Q: What surface does this nanobody cover on its target, the type I secretion system ATPase HlyB from Pseudomonas syringae group genomosp. 3?

The target sequence is: MNDSEIGTQAPENAPRIDTGLASLVMLARFHQVAASPEQLAHEFGSPDQSLSQDSLLLAARKLGLKAKAAKTTTERLDRTPLPAIAADNNGGFFIIARLDQGKALIHDPLAQRPEVVTFEALQARWTGQLLLIRSEAGTPGESSREALQK

The starting nanobody is: QVQLVESGGGSVQAGGSLRLSCAASGNTSSLFLMGWFRQGPGKEREGVASIITGFDYTYYTDSVKGRFTISQDNAKNTIYLQMNSLKPEDTAMYFCAGLRRLVEDPLDAETYDYWGRGTQVTVSS

Backbone model:
């Protein structure tokens, strides 16, 4: 008698946000690359499931971005290309955008706005896994085409 | 050193619109935030809107939400403030400001490092 229905629920009463896809779209915009969340979800997604890490990497490459997975620590984060997509302990994703002296600017797609957190708060939610997303020519944090033409 | 130059101020009747611009020059790559602040007669300077450089992450004071829009053109190191549905209480000197640090309150004027000279906005009834 397993009528406590967990598995095959109708789509949520509130729309579920695919945090990995949302993070990828935001990073694509940062790199001045057009991204359609609907097309990416259709091509790389599964019904009613968020994109996996592997699917996010494939989607980024389809957009013409360089993408790879990496694992690091908050102590080494200042040597890591940012912005990057970070894997949340809850199975979702968020952006680590910038660092400043033991603090990080993060953007969780589930939050109303980006927030500044301490490295301690970041460590508490972050697995250490990153998806590094870069333009073909580029330095993260600048438009690749503009950087090359300077 | 960062220099900020505002433009676009002027006089308009209530309900009207204006667009302010702020061009940044100098060592702009180190800015984390840029924003608009205003000071009305006899009042303290207050935050209006701010934006994180390189991202379209925006912050607004409650009294302008839905009427004002901050935006940026990173190629030109310029931010804009589109002001719609202007009211007489929006009359103020508007200042562009820049900040090189991450802060918890991006509308707190006391944290900002660089300031423009301001541009006057006057809204008549």
């Amino acid at each position: 008698m397993n009528d406590s229905e967990i598995g095959t629920q109708a789509p949520e009463n509130a729309p579920r946000i695919d945090t990995g896809l949302a993070s990828l779209v935001m990073l694509a915009r940062f790199h001045q690359v057009a991204a359609s969340p609907e097309q990416l979800a259709h091509e790389f997604g599964s019904p009613d499931q968020s994109l996996s890490q592997d699917s996010l990497l494939l989607a980024a490459r389809k957009l013409g971005l360089k993408a790879k997975a990496a694992k690091t620590t908050t102590e080494r984060l200042d040597r890591t290309p940012l912005p990057a997509i970070a894997a949340d302990n809850n199975g979702g994703f968020f952006i680590i955008a910038r660092l400043d002296q033991g603090k990080a600017l993060i953007h969780d797609p589930l939050a109303q706005r980006p927030e500044v957190v301490t490295f301690e708060a970041l460590q508490a939610r972050w697995t250490g896994q990153l998806l590094l997303i870069r333009s073909e020519a580029g330095t993260p944090g600048e438009s690749s085409r503009e950087a090359l033409q300077k | 050193q960062v220099q900020l130059v505002e433009s676009g101020g002027g006089s308009v009747q209530a309900g009207g619109s204006l667009r302010l611009s702020c061009a940044a020059s100098g060592n702009t790559s180190s800015l984390f935030l840029m924003g608009w602040f205003r000071q009305g007669p006899g009042k303290e300077r207050e935050g209006v809107a701010s934006i994180i450089t390189g991202f379209d992450y925006t912050y607004y004071t409650d009294s302008v939400k839905g009427r004002f829009t901050i935006s940026q053109d990173n190629a030109k190191n310029t931010i804009y403030l589109q002001m719609n549905s202007l009211k007489p209480e929006d009359t103020a000197m508007y200042f562009c400001a820049g900040l090189r640090r991450l802060v918890e309150d991006p509308l707190d004027a006391e944290t900002y490092d660089y300031w423009g000279r301001g541009t006057q906005v006057t809204v008549s009834s």

A: Its three CDR loops cover a patch of strands, a neighbouring helix and nearby loops, with both hydrophobic and charged side chains. All structures and binding outcomes here are computed, not measured. Numbering is sequential along each chain, with no antibody scheme, and mutations are always in the binder. The working design is the best so far, initially the starting nanobody.

Q: Imagine a variant with L31→M and L102→F. How does its affinity compare?

A: Predicted affinity is much lower. In CDR1, L31 hydrogen-bonds through its backbone to target R98. In CDR3, L102 lies against target L99, D100, A104, L105 and V116, with a backbone hydrogen bond to D100. Both replacements are hydrophobic, but the variant has no reliable pose to explain the loss.

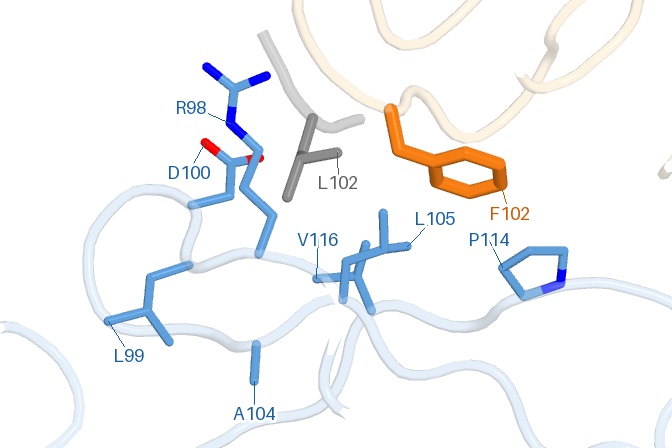
L102→F near target D100, L105 and V116, with the old side chain gray, the new one orange and target residues blue. The close-ups each come from a single predicted structure, whose polar contacts are dashed; the discussion ignores those that don't recur across predictions.

Q: With L31→M and F32→Y, is the binder stronger or weaker?

A: Much stronger, by prediction. F32 in CDR1 rests against target R98 and D100, whereas Y32 rests against R98 and L105, and M31 only grazes R98. Tyrosine's ring and hydroxyl may suit this mixed polar and hydrophobic spot, though neither mutation is tested alone.

The pose shifts too. Binder S30 gains a backbone hydrogen bond to target R98, and binder F55 reaches target L27 and H107. Binder I52 leaves target L105, while T53 and Y57 lose their hydrogen bonds to target R98 and H107 respectively. This becomes the working design.

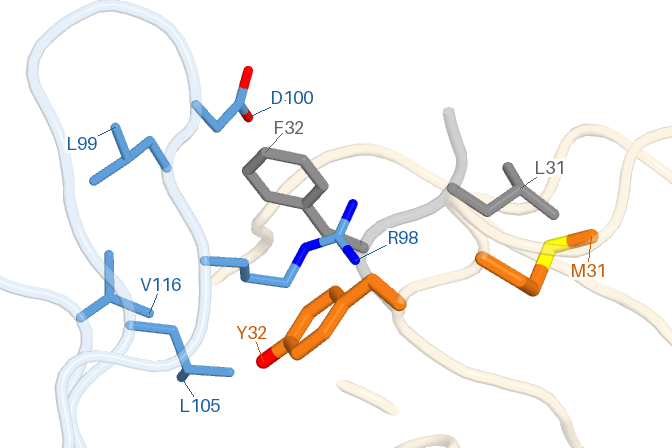
F32→Y and L31→M near target R98, D100 and L105.

Q: Does a variant with F55→L and T58→Y keep, gain or lose binding?

A: It is expected to lose a great deal. F55 in CDR2 sits among target L27, F30, P83 and H107, but in the shifted pose L55 merely brushes target P114. Position 58 keeps its backbone hydrogen bond to target R113, and binder L102 loses target K103. Leucine probably fills the largely hydrophobic site less well than a ring.

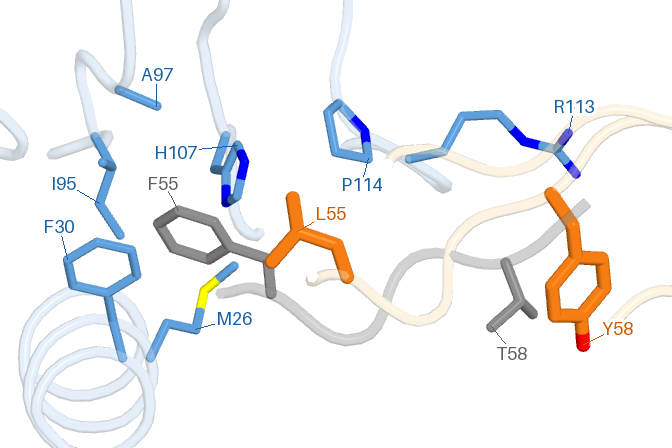
F55→L and T58→Y near target F30, H107, R113 and P114.

Q: How does affinity compare with I52→M, G54→W and D56→V, all in CDR2?

A: It is predicted to be lower. M52 adds target L105 to isoleucine's contact with P114. W54 lies against target F30 and R98, where glycine hardly reaches F30, and position 56 has no lasting contact either way. These added contacts do not explain the loss.

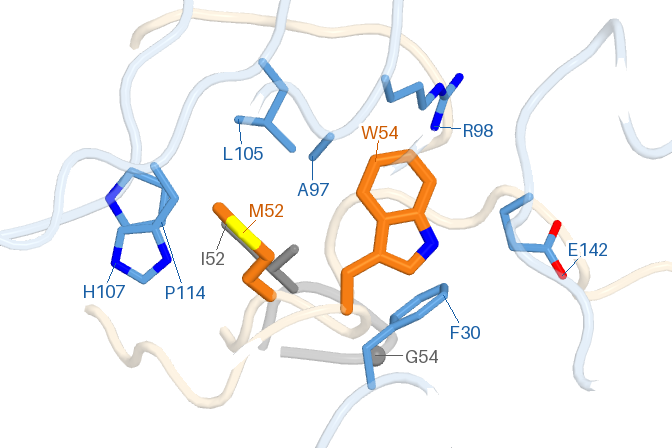
I52→M and G54→W near target F30, R98, L105 and P114.

Q: Would R101→I and L102→M make a stronger or weaker binder?

A: A much weaker one is predicted, with no dependable pose. R101 only skims target D100 and Q101, while L102 nestles against target D100, K103, A104, L105 and V116. Losing a positive charge near an aspartate could matter, as could methionine's greater flexibility.

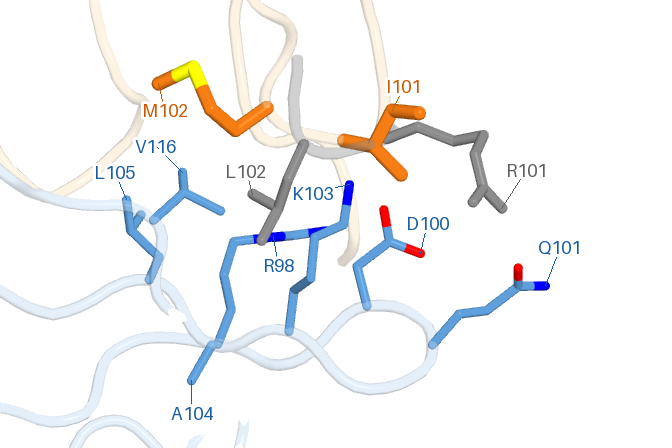
R101→I and L102→M, overlaid on the working design's pose, near target D100, Q101 and L105.

Q: Is binding kept, gained or lost with Y57→D and L102→V?

A: The prediction is a large loss, and the variant cannot be placed with confidence. Y57 in CDR2 lies against target H107 and P114, ring-shaped partners that a small, charged aspartate would cover poorly. Valine also has less reach than leucine toward target L105 and V116. Either could contribute.

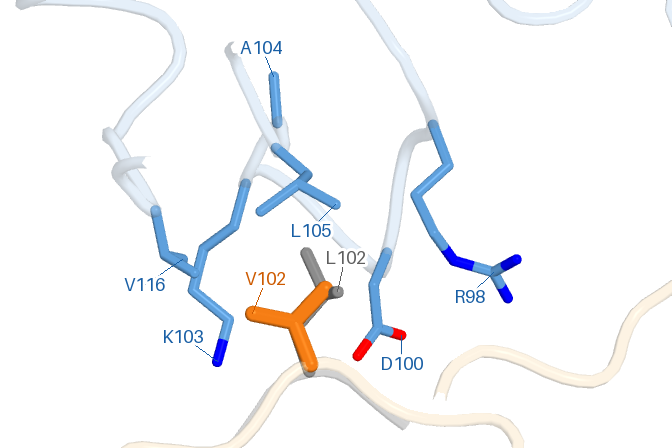
L102→V, overlaid on the working design's pose, near target A104, L105 and V116.

Q: Suppose the only differences are Y32→F and A109→V. What happens to affinity?

A: Computed affinity falls sharply. F32 still touches target R98 and L105, and position 109 in CDR3 makes no stable contact before or after. Yet the pose moves: binder F55 loses target L27 and H107, and binder R100 loses its backbone hydrogen bond to target R98. The hydroxyl may help seat the binder, although an indirect effect of V109 remains possible.

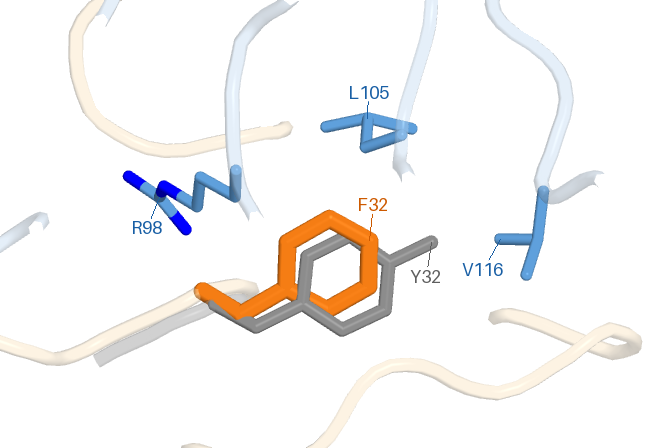
Y32→F near target R98, L105 and V116.

Q: Stronger or weaker with S30→T, F55→V and R100→G?

A: Much weaker in the prediction, with no trustworthy pose. Binder S30 and R100 both hydrogen-bond to target R98 through their backbones. The replacements could still do that, but branched threonine and flexible glycine may alter the loops. Valine also offers far less surface than F55 to target L27, F30, P83 and H107.

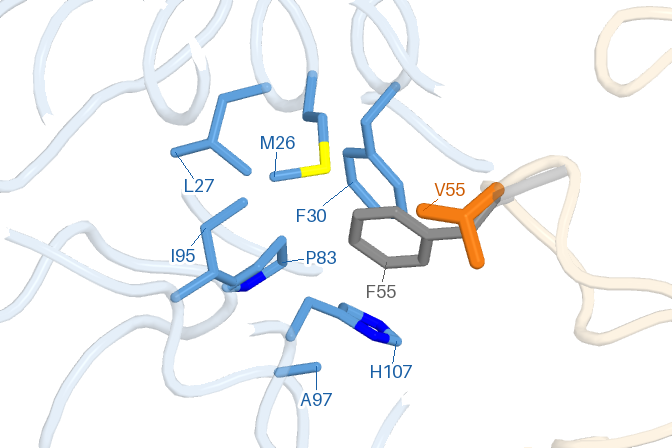
F55→V, overlaid on the working design's pose, near target L27, F30, P83 and H107.

Q: Does D56→G with R100→K and L102→I keep, gain or lose binding?

A: It is likely to lose binding, as modelled. Position 56 still has no regular partner, and K100 preserves the backbone hydrogen bond to target R98. I102 keeps the one to target D100, trading target K103 and A104 for R98 and L99. Binder F55 gains target I95, and binder N74 and K76 form hydrogen bonds with target Q32 and F30. The contacts give no clear reason for the decline.

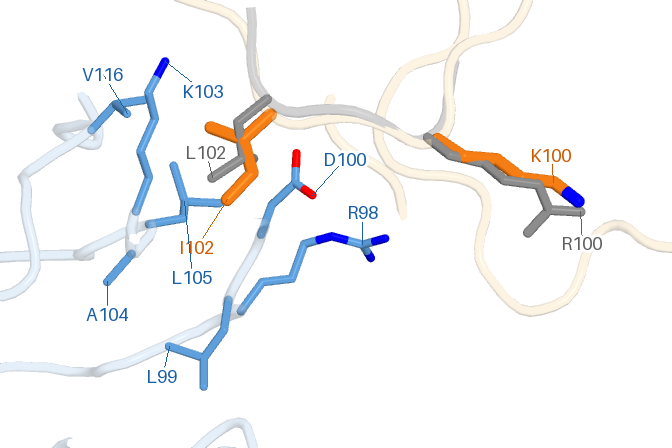
L102→I and R100→K near target R98, D100, L105 and V116.

Q: Picture Y32→F, I52→T and Y57→F together. How does affinity compare?

A: It is predicted to be far lower. Both phenylalanines keep their neighbours: target R98 and L105 for position 32, target H107 and P114 for 57. The smaller, polar T52 loses target P114, although binder Y59 now lies against it. Removing the hydroxyl at 32 again accompanies a large loss, but the other mutations could share responsibility.

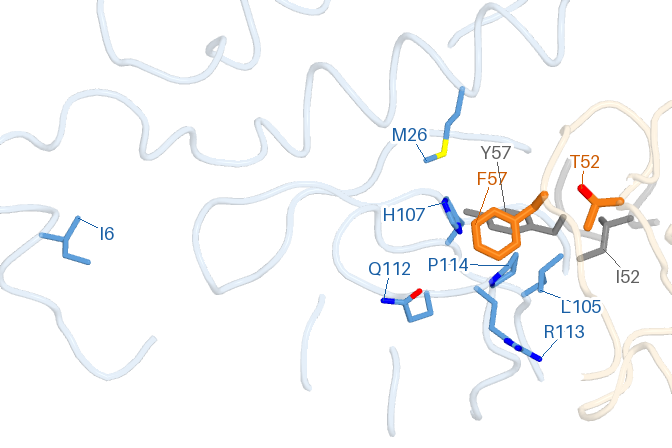
Y57→F and I52→T near target L105, H107 and P114.

Q: Would you call a variant with S30→R, F55→K and L102→N stronger or weaker?

A: Far weaker, computationally, and its pose is unresolved. Lysine and asparagine bring polar groups to positions that cover hydrophobic surface, including target L27 and F30 at one site and L105 and V116 at the other, which is probably costly. Arginine at 30 also puts a positive charge near target R98, the backbone partner of binder S30.

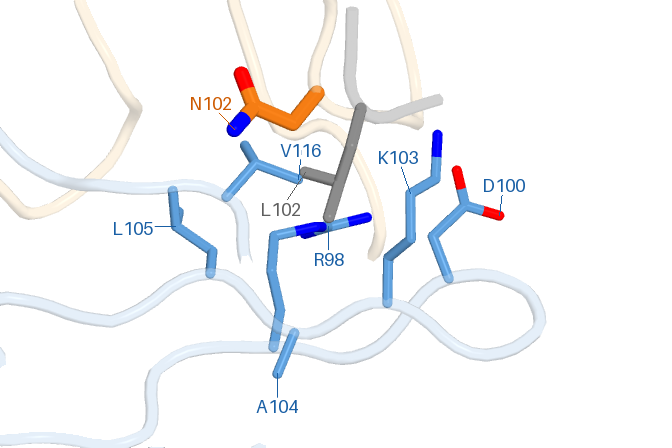
L102→N, overlaid on the working design's pose, near target D100, L105 and V116.

Q: With I52→V, D56→E and L102→F, is binding kept, gained or lost?

A: It is expected to gain binding. V52 gives up target P114 and just brushes H107. D56 has no persistent partner, but the longer E56 forms a salt bridge with target R29. F102 covers target L105, P114 and V116, giving up leucine's contacts with D100, K103 and A104. The pose shifts, and binder Y32 gains a hydrogen bond to target H107.

The charge pair and aromatic packing plausibly help, but their shares cannot be separated. L102→F also appears in the very first variant, so its effect seems to depend on the surrounding residues. This becomes the working design.

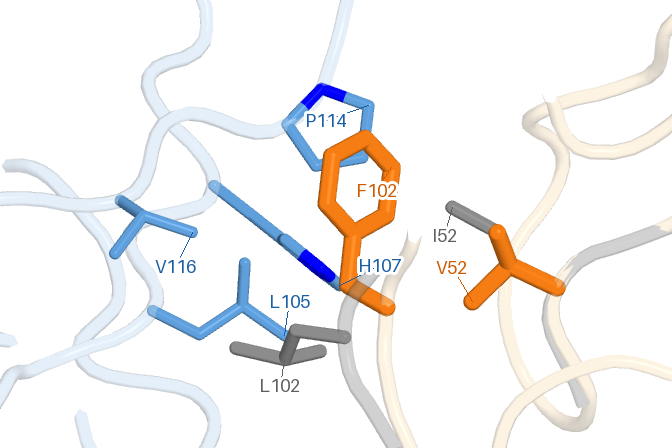
L102→F and I52→V, with the previous binder overlaid on the new pose, near target L105, H107, P114 and V116.

Q: Take a version with Y32→Q, F55→N and F102→Y. How does its affinity compare?

A: Predicted affinity is much lower, and no pose is convincing. Glutamine removes the ring lying against target R98, L105 and H107, and asparagine removes the one among target L27, F30, P83 and H107. Tyrosine adds a hydroxyl near hydrophobic target L105, P114 and V116. All three could weaken packing.

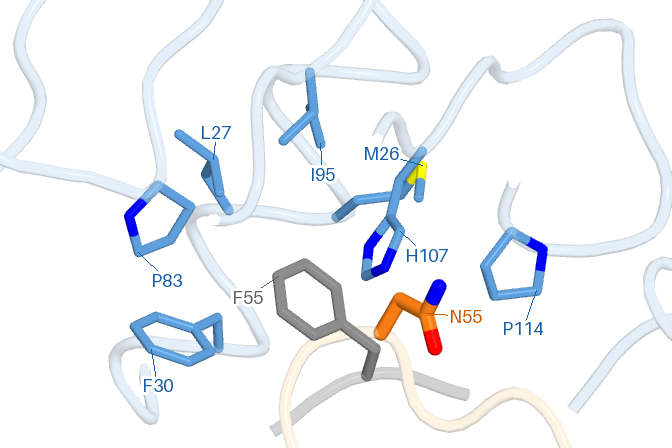
F55→N, overlaid on the working design's pose, near target L27, F30, P83 and H107.

Q: Do S29→T and G54→K make it stronger or weaker?

A: Much weaker is the prediction, without a settled pose. Binder S29 only grazes target K150, and G54 only grazes target R29 and F30, so lost contacts explain little. Since the variant with tryptophan at 54 also fares worse, this turn of CDR2 may need glycine's flexibility.

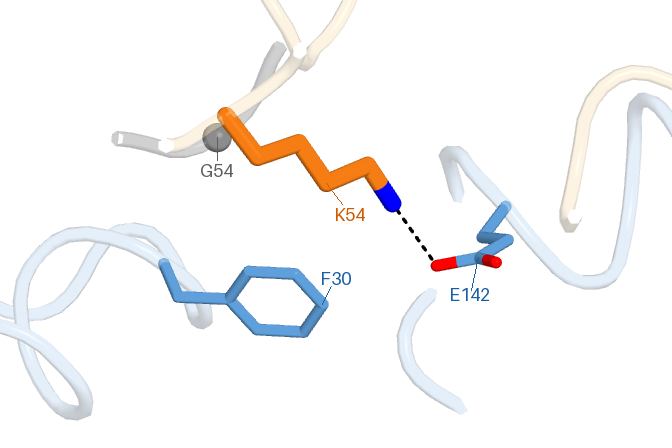
G54→K near target F30 and E142.

Q: Will N27→M, Y57→W and Y59→W keep, gain or lose binding?

A: A large loss is expected. Position 27 in CDR1 has no lasting contact in either form. Y57 now spans target M26, H107, Q112, R113 and P114; W57 loses Q112 and R113 but hydrogen-bonds to H107. W59 sits against target R113 and P114, which tyrosine only skims. The pose shifts, perhaps to accommodate the bulkier rings, but the contacts hardly account for so large a drop.

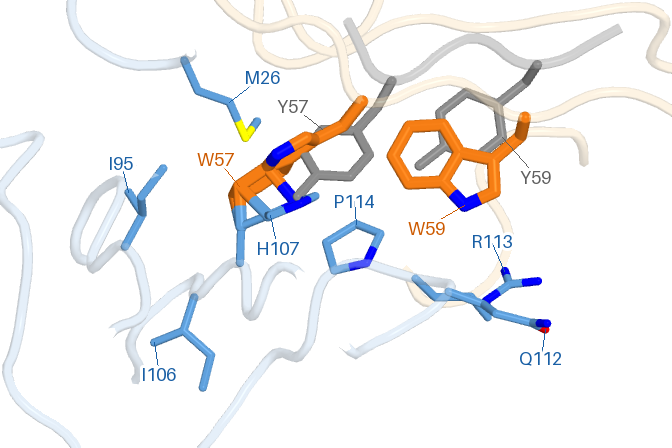
Y57→W and Y59→W near target M26, H107, R113 and P114.

Q: What becomes of affinity with S30→Q, Y57→T and T58→Q?

A: It is predicted to be far lower, with the placement uncertain. Binder S30 holds target R98 through its backbone, and T58 by now has no consistent contact. The likeliest cost is at 57, where threonine seems too small to span target M26, H107 and the loop around P114, though this is not isolated.

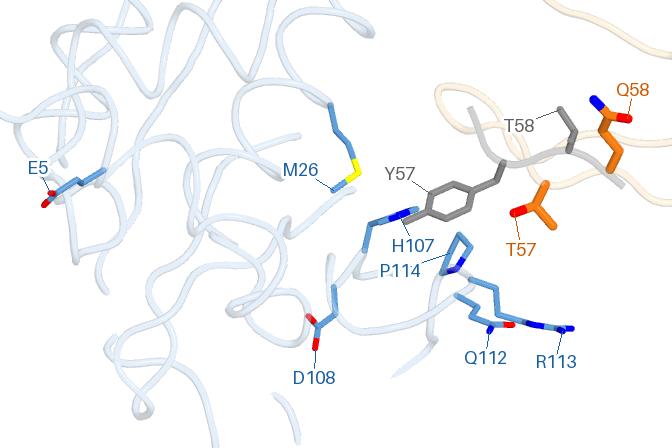
Y57→T and T58→Q, overlaid on the working design's pose, near target M26, H107 and P114.

Q: With N27→L and Y32→N, is the binder stronger or weaker?

A: Much weaker, according to the prediction. Binder position 27 still has no steady partner. Y32 lies against target R98, L105 and H107 and hydrogen-bonds to H107, whereas N32 scarcely reaches L105 and the pose moves. A polar group apparently cannot substitute without the ring's reach and surface.

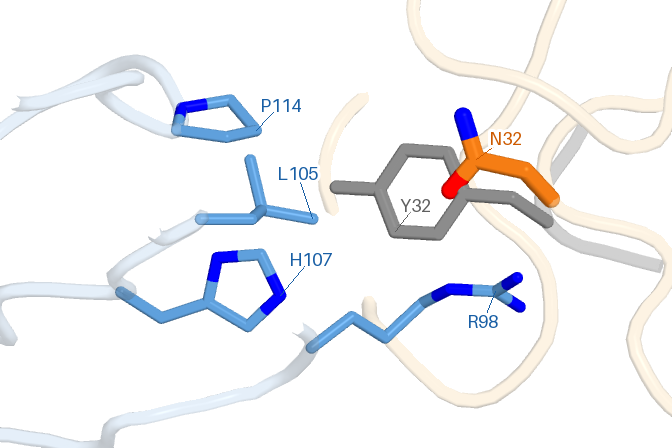
Y32→N near target R98, L105 and H107.

Q: Which design is best overall?

A: The one carrying L31→M, F32→Y, I52→V, D56→E and L102→F. It is predicted to bind much better than the start, with moderate confidence in its interface.

Its sequence is: QVQLVESGGGSVQAGGSLRLSCAASGNTSSMYLMGWFRQGPGKEREGVASIVTGFEYTYYTDSVKGRFTISQDNAKNTIYLQMNSLKPEDTAMYFCAGLRRFVEDPLDAETYDYWGRGTQVTVSS

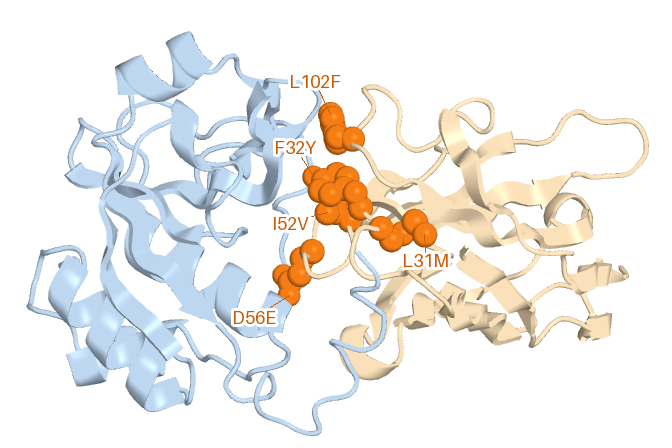
The whole final complex, with the target pale blue, the binder pale orange and side chains that differ from the start as orange spheres.

Q: What does this target want from a binder?

A: The predictions favor four aromatic side chains. Tyrosine at 32 covers target R98 and L105 and hydrogen-bonds to H107. Phenylalanine at 55 sits among target L27, F30, P83 and H107. Tyrosine at 57 spans target M26, H107 and the Q112 to P114 loop. Phenylalanine at 102, alongside V52 and E56, covers target L105, P114 and V116. Around these, the predictions favor glutamate at 56 paired with target R29, and a backbone at 30 placed to hydrogen-bond with target R98.

They argue against shrinking the rings at 32, 55 and 57, removing the hydroxyl at 32, putting polar groups at 55 or 102, and adding bulk at 54. Extra contacts alone do not ensure better predicted binding. Because every variant combines mutations, each single-position preference remains an inference.